# Side-chain swaps in a nanobody against a DUF5615 protein

The target is a bacterial DUF5615 domain-containing protein.

Target sequence: MNRILMDQGLPRGAVRNLSEEGWDVVHTGGIGLSRASDREIINYARQENRIIITLDADFHAILAVENAQTPSVVRIRQEGLKADKLADLIKKIWPRIQAQLETGALVTVTEQSIRVRNIPLMDPD

Starting nanobody, numbered sequentially along the chain: QWQLVESGGGLVQAGGSLRLSCTASGFTFSTYVMGWYRQTAGNEREWVALISTRGNSHYADSVKGRFTISRDNAKNTVYLQMNSLKPEDTAVYYCTANNPKLADEGSAYWGQGTPVTVSS

In silico complex, binder last:
């Protein structure tokens, strides 16, 4: 089972919904990282082997500049999702992207599509 | 009723060391992520370090390599060993506790703070 970190912009109720179904999910506010920088959150997720779920484009941008291999990041671009709808979306999409998330990916989810970019974006050798 | 009590702050010369302690009561210590924040006058609180329920430690970039966080679950205590202190480390240091599994407003528990002054 993948380990997940939801960033500050996502509802904490989604953590409860997924956790009650056995998912390993934490929220930045639940671990004392609510005021940490995006780079510090990335470093935490990398060390803890957690996939980041976020609304924000900044995580993808930082990882692209670093040419990073980890962590995987899922960016949700659907507006107005409440906790239960967000949890449902995550459960629905996860089987489709899980293998790529395990090897390293930047994923963008819209109402119409799932776009995946494998990382590192440039070959390390 | 929960409580977090910090100690160990004070005045120290640059290059020196201090060890902060924070003793917890009123909650199941081993299920909480423990951490430290600091605040300088006129600025927002800044994350310093955290230690997970499994004992994994994480640090802000500004203190990595100089500070070490540790916990003793038998004593309900978290520590911050601060070495190679710089004047920029001058702040009030706050102990924090967060339960990562609470979905409600898992507001951090915050101590009252212990002041640290690093003289140049």
């Amino acid at each position: 089972m993948n380990r997940i970190l939801m960033d500050q912009g996502l509802p904490r109720g989604a953590v409860r919904n997924l956790s009650e179904e056995g998912w390993d999910v934490v929220h930045t506010g639940g671990i004392g990282l609510s005021r940490a920088s995006d780079r510090e959150i990335i470093n935490y997720a990398r060390q803890e082997n957690r996939i980041i779920i976020t609304l924000d484009a900044d995580f993808h941008a930082i990882l692209a500049v670093e040419n990073a291999q980890t962590p995987s990041v899922v960016r949700i671009r659907q507006e107005g999702l409440k906790a239960d709808k967000l949890a449902d979306l995550i459960k629905k999409i996860w089987p489709r992207i899980q293998a790529q998330l395990e090897t390293g990916a930047l994923v963008t989810v819209t109402e119409q599509s799932i776009r995946v970019r494998n990382i590192p974006l440039m070959d390390p050798d | 009723q929960w409580q977090l009590v910090e100690s160990g702050g004070g005045l120290v010369q640059a290059g020196g060391s201090l060890r902060l302690s924070c003793t917890a009561s009123g909650f199941t210590f081993s299920t909480y992520v423990m951490g430290w924040y600091r605040q300088t006058a006129g600025n927002e609180r800044e994350w310093v370090a955290l230690i997970s329920t499994r004992g994994n430690s994480h640090y802000a970039d500004s203190v990595k390599g100089r500070f070490t966080i540790s916990r003793d679950n038998a004593k309900n205590t978290v520590y911050l060993q601060m070495n190679s202190l710089k004047p920029e480390d001058t702040a009030v240091y706050y102990c924090t506790a967060n339960n990562p599994k609470l979905a409600d407003e898992g507001s951090a528990y915050w101590g009252q703070g212990t002041p640290v002054t690093v003289s140049s």

Every structure described here, like every gain, loss or neutral effect, is a computational estimate rather than a measurement.

## N56R

The first candidate puts arginine in place of the binder's N56, a CDR2 residue that hydrogen-bonds to target E48. Where this swap is made, predicted affinity is preserved. R56 lies against E48 and forms a salt bridge with it, but binder D61 and N98 lose contacts, perhaps offsetting the new charge pair. The starting design remains the baseline.

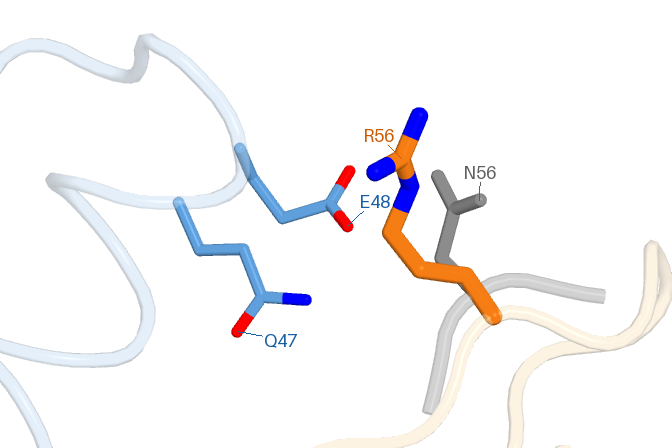
N56R beside target Q47 and E48, with the old side chain in gray, the new one in orange and target residues in blue. Dashes in these pictures mark polar contacts in a single prediction; some don't hold up in repeat predictions, and the text doesn't count them.

## N98S and D104S

In the binder's CDR3, N98 rests against target G30 and I31, while D104 only grazes target R12 and R16. Owing to their replacement by serines, the modelled complex weakens. S98 keeps I31 but loses G30, and S104 grazes R12 alone. Binder P100 gains contact with target V26 and I31, apparently without compensating. Either swap could be responsible, and neither is kept.

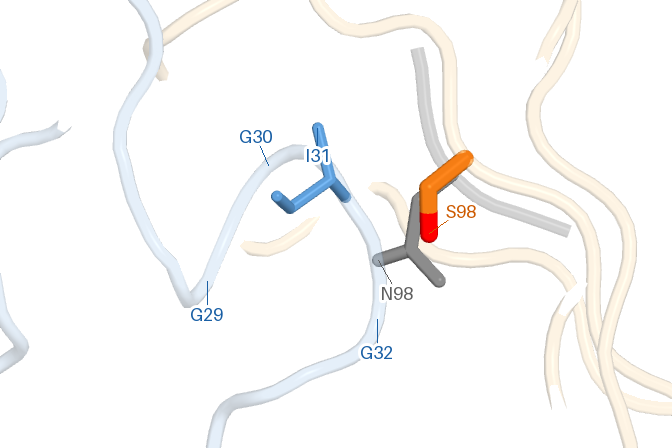
N98S beside target G29, G30, I31 and G32.

## T31S and N98M

This candidate changes binder T31, a CDR1 residue with no lasting target contact, along with N98, the neighbor of target G30 and I31. Taken together, the swaps appear to disfavor predicted binding strongly. S31 stays uninvolved, while M98 trades G30 for target G32. Methionine may fit poorly where a compact amide sat, although its effect is not isolated. Despite new hydrogen bonds from binder E105 to target G29 and S34, the pair is dropped.

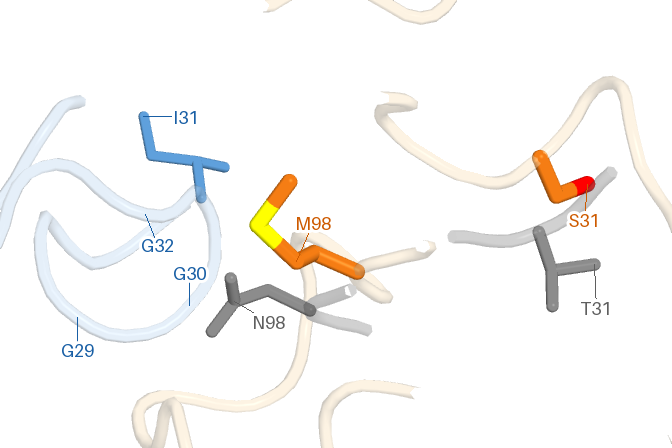
N98M and T31S, shown with target G29 through G32.

## H58F and A103S

Binder H58 lies against target Y44, Q47 and E48, hydrogen-bonding to the last, and binder A103 touches target R16. If we introduce H58F and A103S, what we see is looser predicted binding. F58 extends to target N43 but cannot make the hydrogen bond, and S103 exchanges the R16 contact for a backbone hydrogen bond to target R12. Either loss might matter, and the baseline stands.

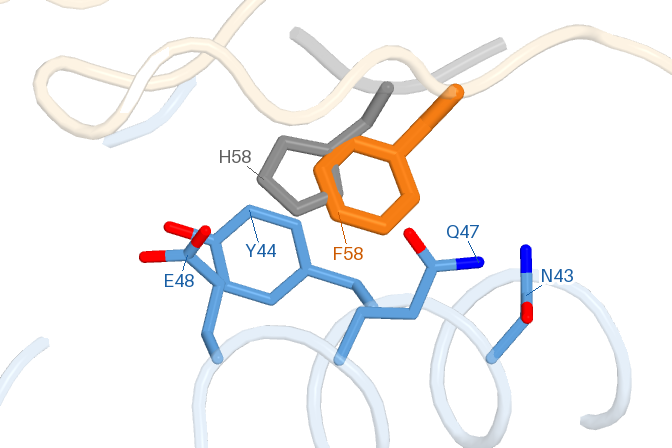
H58F beside target N43, Y44, Q47 and E48.

## H58L and P100S

Here leucine replaces binder H58 against target Y44, Q47 and E48, and serine replaces binder P100, which skims target V26, G30 and I31. The outcome is a large loss of predicted binding. The candidate cannot be placed reliably on the target, so its contacts are unknown. Removing a flat ring from the interface and a rigid proline from CDR3 could each be costly, and both swaps are discarded.

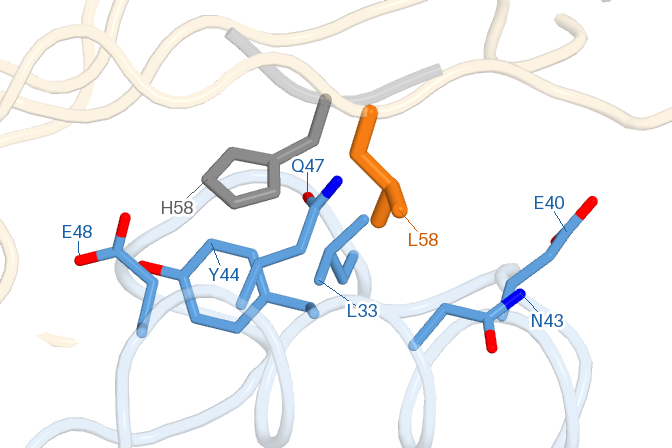
H58L among target L33, E40, N43, Y44, Q47 and E48.

## N99D and G106A

Both positions lie in the binder's CDR3, where N99 brushes target R12 and G30 and G106 has no consistent partner. Where these swaps are made, computed affinity climbs, and the candidate becomes the baseline. D99 only brushes G30 and A106 stays clear of the target, but binder E105 gains a backbone-to-backbone hydrogen bond with target G29 and a hydrogen bond to target S34. The benefit may come through loop shape, though neither swap can be credited alone. The same bonds appear with T31S and N98M, so they do not guarantee a gain.

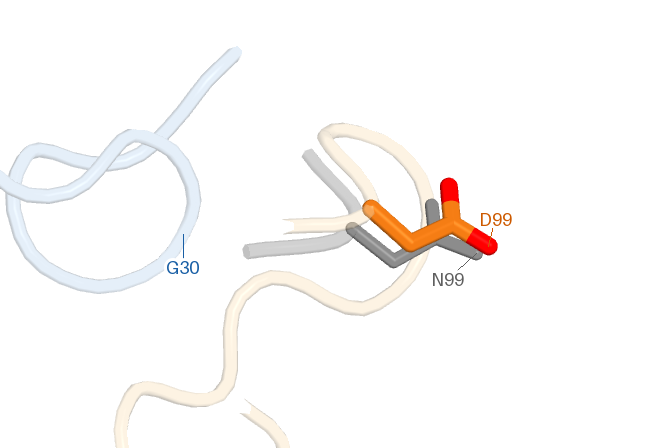
N99D beside target G30.

## H58F

In the new baseline, binder H58 meets target Y44 and hydrogen-bonds to target Q47 and E48. With phenylalanine in its place, the modelled complex stays about as strong as before, and the swap is not adopted. F58 spans target N43, Y44, Q47 and E48, while binder S52, R54 and N56 gain hydrogen bonds to Q47 or E48, plausibly balancing those lost. This points to A103S as the liability in the earlier pairing, although the baseline differs.

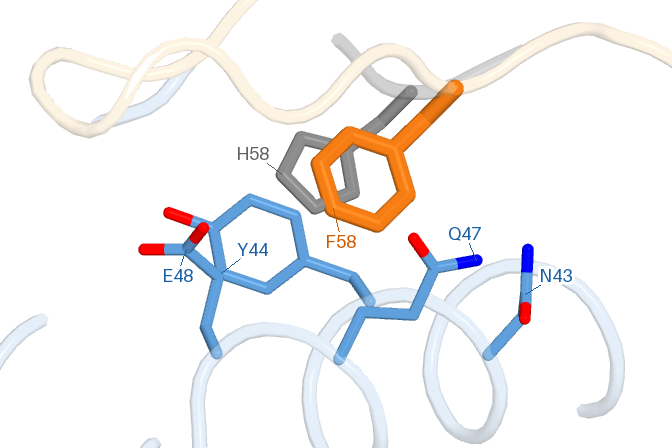
H58F with target N43, Y44, Q47 and E48.

## N98V and A108G

Valine replaces binder N98 against target G30 and I31, and glycine replaces A108, a CDR3 residue without a regular target contact. Taken as a pair, the swaps appear to disfavor computed binding severely and are rejected. No dependable bound arrangement emerges. Branching near the backbone at 98 or added flexibility at 108 might be at fault.

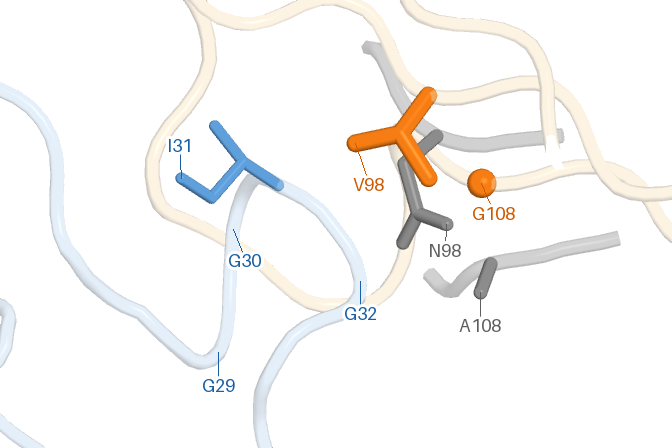
N98V and A108G, shown with target G29 through G32.

## S52R and D99S

Binder S52, in CDR2, lightly touches target E48, and binder D99 lightly touches target G30. If we introduce S52R and D99S, we see far looser predicted binding, so the baseline is retained. The modelled placement is too uncertain to supply contacts. Arginine may be too bulky here despite the nearby acid, or the loss of D99 may unsettle CDR3.

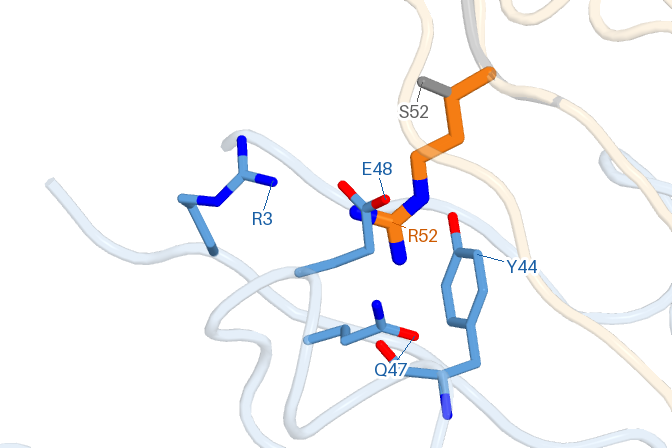
S52R laid onto the earlier design's pose, near target R3, Y44, Q47 and E48.

## N98H

This candidate alters only binder N98, which sits against target G30 and I31. The outcome of N98H is a loss of predicted binding, and asparagine stays. Like methionine, histidine contacts target I31 and G32 and leaves G30. A new backbone hydrogen bond between binder A103 and target G30 does not rescue it, suggesting that the fit of residue 98 itself matters.

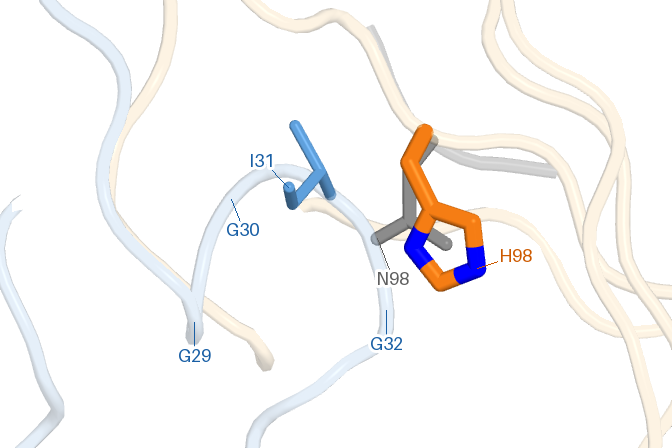
N98H beside target G29, G30, I31 and G32.

## A108G

Binder A108, which has no persistent target partner, now becomes glycine alone. Where this swap is made, expected affinity slips, and alanine is kept. G108 is equally uninvolved, yet binder E105 loses its backbone hydrogen bond with target G29. Glycine's flexibility probably loosens the loop that presents E105.

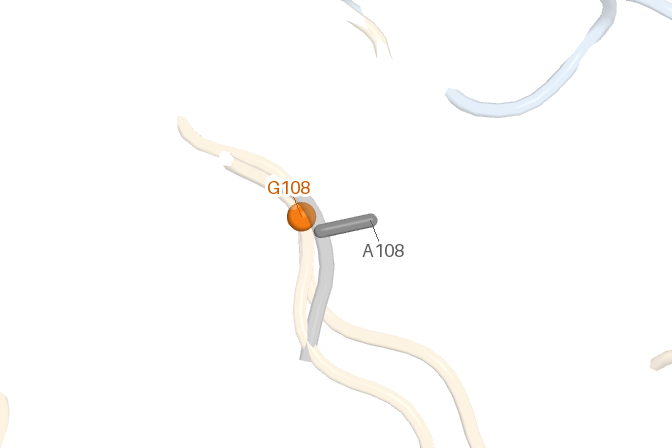
A108G, with no target residue close enough to be drawn.

## L50I

Binder L50, in CDR2, nestles against target L33 and Y44. Owing to L50I, the modelled complex strengthens, and the swap enters the baseline. I50 touches the same residues, so the contacts do not explain the gain. Isoleucine's different branching may simply match this hydrophobic patch more closely.

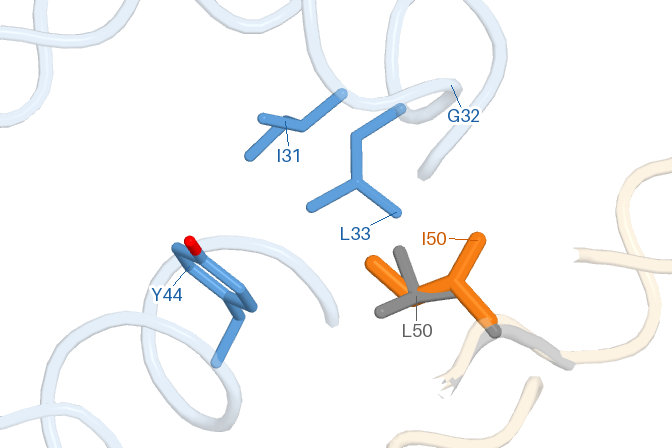
L50I beside target I31, G32, L33 and Y44.

## A103H and E105L

Binder A103 now touches target V15 and hydrogen-bonds through its backbone to target R12, while binder E105 bonds to target G29 and S34. Taken jointly, A103H and E105L appear to disfavor predicted binding and are set aside. H103 moves to target R16 and S19, and L105 to target R12 and G30. Both positions lose their hydrogen bonds, a likely cost that cannot be assigned to one swap.

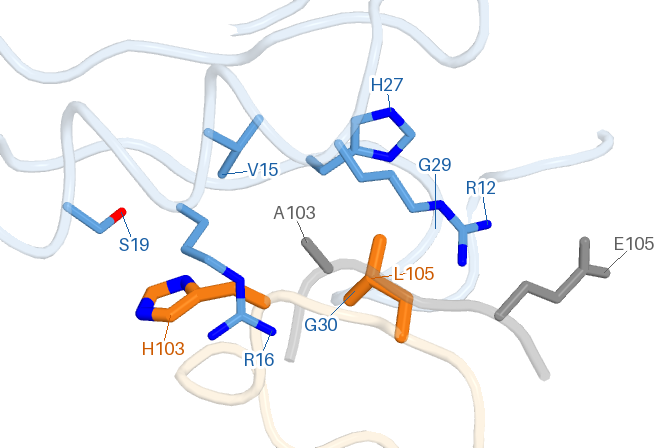
A103H and E105L among target R12, V15, R16, S19, H27, G29 and G30.

## H58F and Y59W

Binder H58 still meets target Y44, Q47 and E48, whereas its CDR2 neighbor Y59 has no stable contact. If we introduce H58F and Y59W, we see tighter predicted binding, and both are carried forward. F58 adds target N43, W59 just reaches target E40, binder S52 and R54 hydrogen-bond to target E48, and R54 also meets target R3. Since H58F alone is neutral with L50, the gain may come from W59 or from cooperation among binder positions 50, 58 and 59.

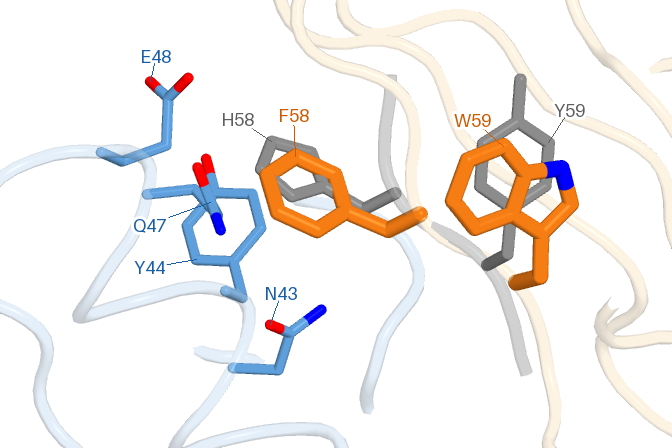
H58F and Y59W, shown with target N43, Y44, Q47 and E48.

## N98S and L102H

Binder N98 lies against target G30 and I31, and L102, also in CDR3, skims G30. The outcome of N98S with L102H is a loss of computed binding, leaving the baseline unchanged. H102 remains marginal, while S98 again loses G30. Binder E105 gains a salt bridge to target R35 but no longer lies against target G29. The shorter serine is the likelier cause, though it is not tested alone.

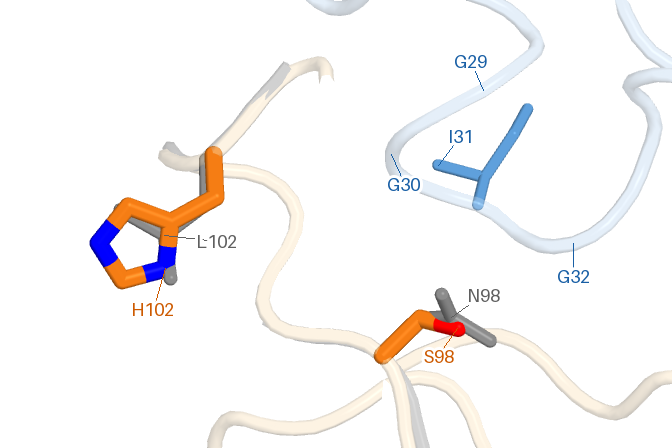
N98S and L102H, shown with target G29 through G32.

## I50L and F58H

This candidate restores the starting residues at binder I50, which touches target L33 and Y44, and binder F58, which covers target N43, Y44, Q47 and E48. Where both swaps are made, predicted affinity slips, so I50 and F58 stay. L50 keeps the same partners, H58 regains a hydrogen bond to E48 but leaves N43, and binder W47 loses a hydrogen bond to target E40. W59 thus seems insufficient to sustain the baseline's advantage.

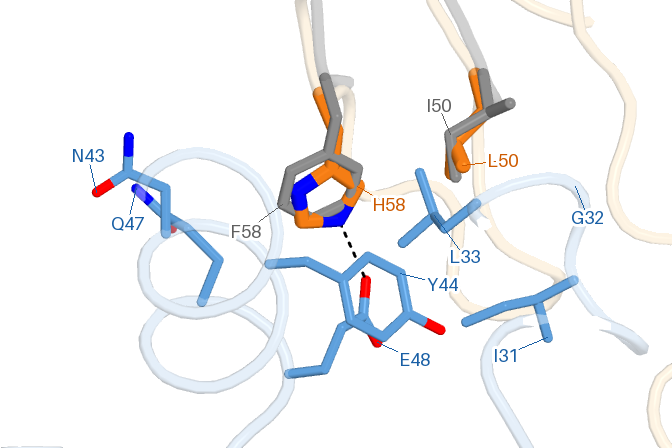
F58H and I50L near target L33, N43, Y44, Q47 and E48.

## N98M

Methionine now replaces binder N98, next to target G30 and I31, with no accompanying swap. Owing to N98M, the modelled complex weakens, and the swap is declined. M98 again touches target I31 and G32 but not G30, supporting the inference that asparagine's size and polarity suit this glycine-rich stretch.

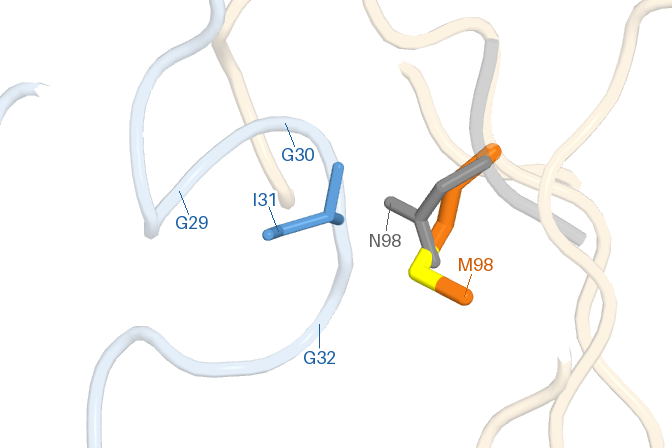
N98M beside target G29, G30, I31 and G32.

## L50I, H58F, Y59W, N99D and G106A together

The best design carries these five swaps and is predicted to bind far better than the start, with a confidently modelled interface.

Final sequence: QWQLVESGGGLVQAGGSLRLSCTASGFTFSTYVMGWYRQTAGNEREWVAIISTRGNSFWADSVKGRFTISRDNAKNTVYLQMNSLKPEDTAVYYCTANDPKLADEASAYWGQGTPVTVSS

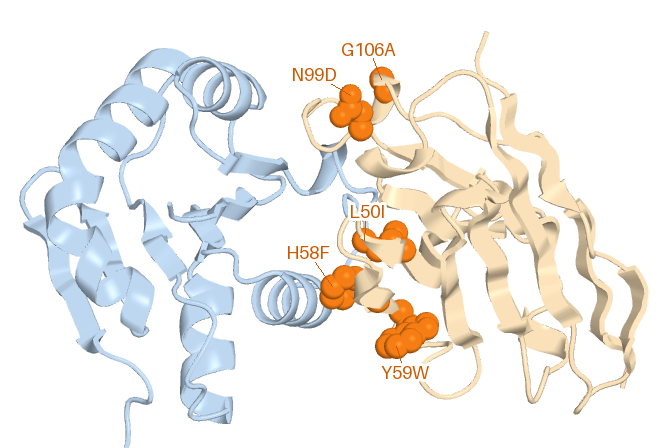
The whole final complex, with the target in pale blue, the binder in pale orange and side chains that differ from the start as orange spheres.

The predictions favor a hydrophobic center: isoleucine at binder position 50 against target L33 and Y44, flanked by binder W47 and by F58, paired with W59, along the target helix from E40 to E48. Around it, binder S52, R54 and N56 hydrogen-bond to target E48. Binder V33, Y37 and E44 engage target I31, G32 and R35 respectively, although no swap tests them.

In the binder's CDR3, the predictions favor asparagine at 98 against target G30 and I31, a small alanine at 103, and glutamate at 105 bonding to target G29 and S34, with binder D104 forming a salt bridge to target R12. Binder D99 with A106, and A108, probably support the loop's shape. The predictions argue against replacing N98 or putting glycine at 108. Less certainly, because the evidence comes from paired swaps, they also argue against arginine at 52, leucine at 58, serine at 99 or 100, and changes to A103 or E105.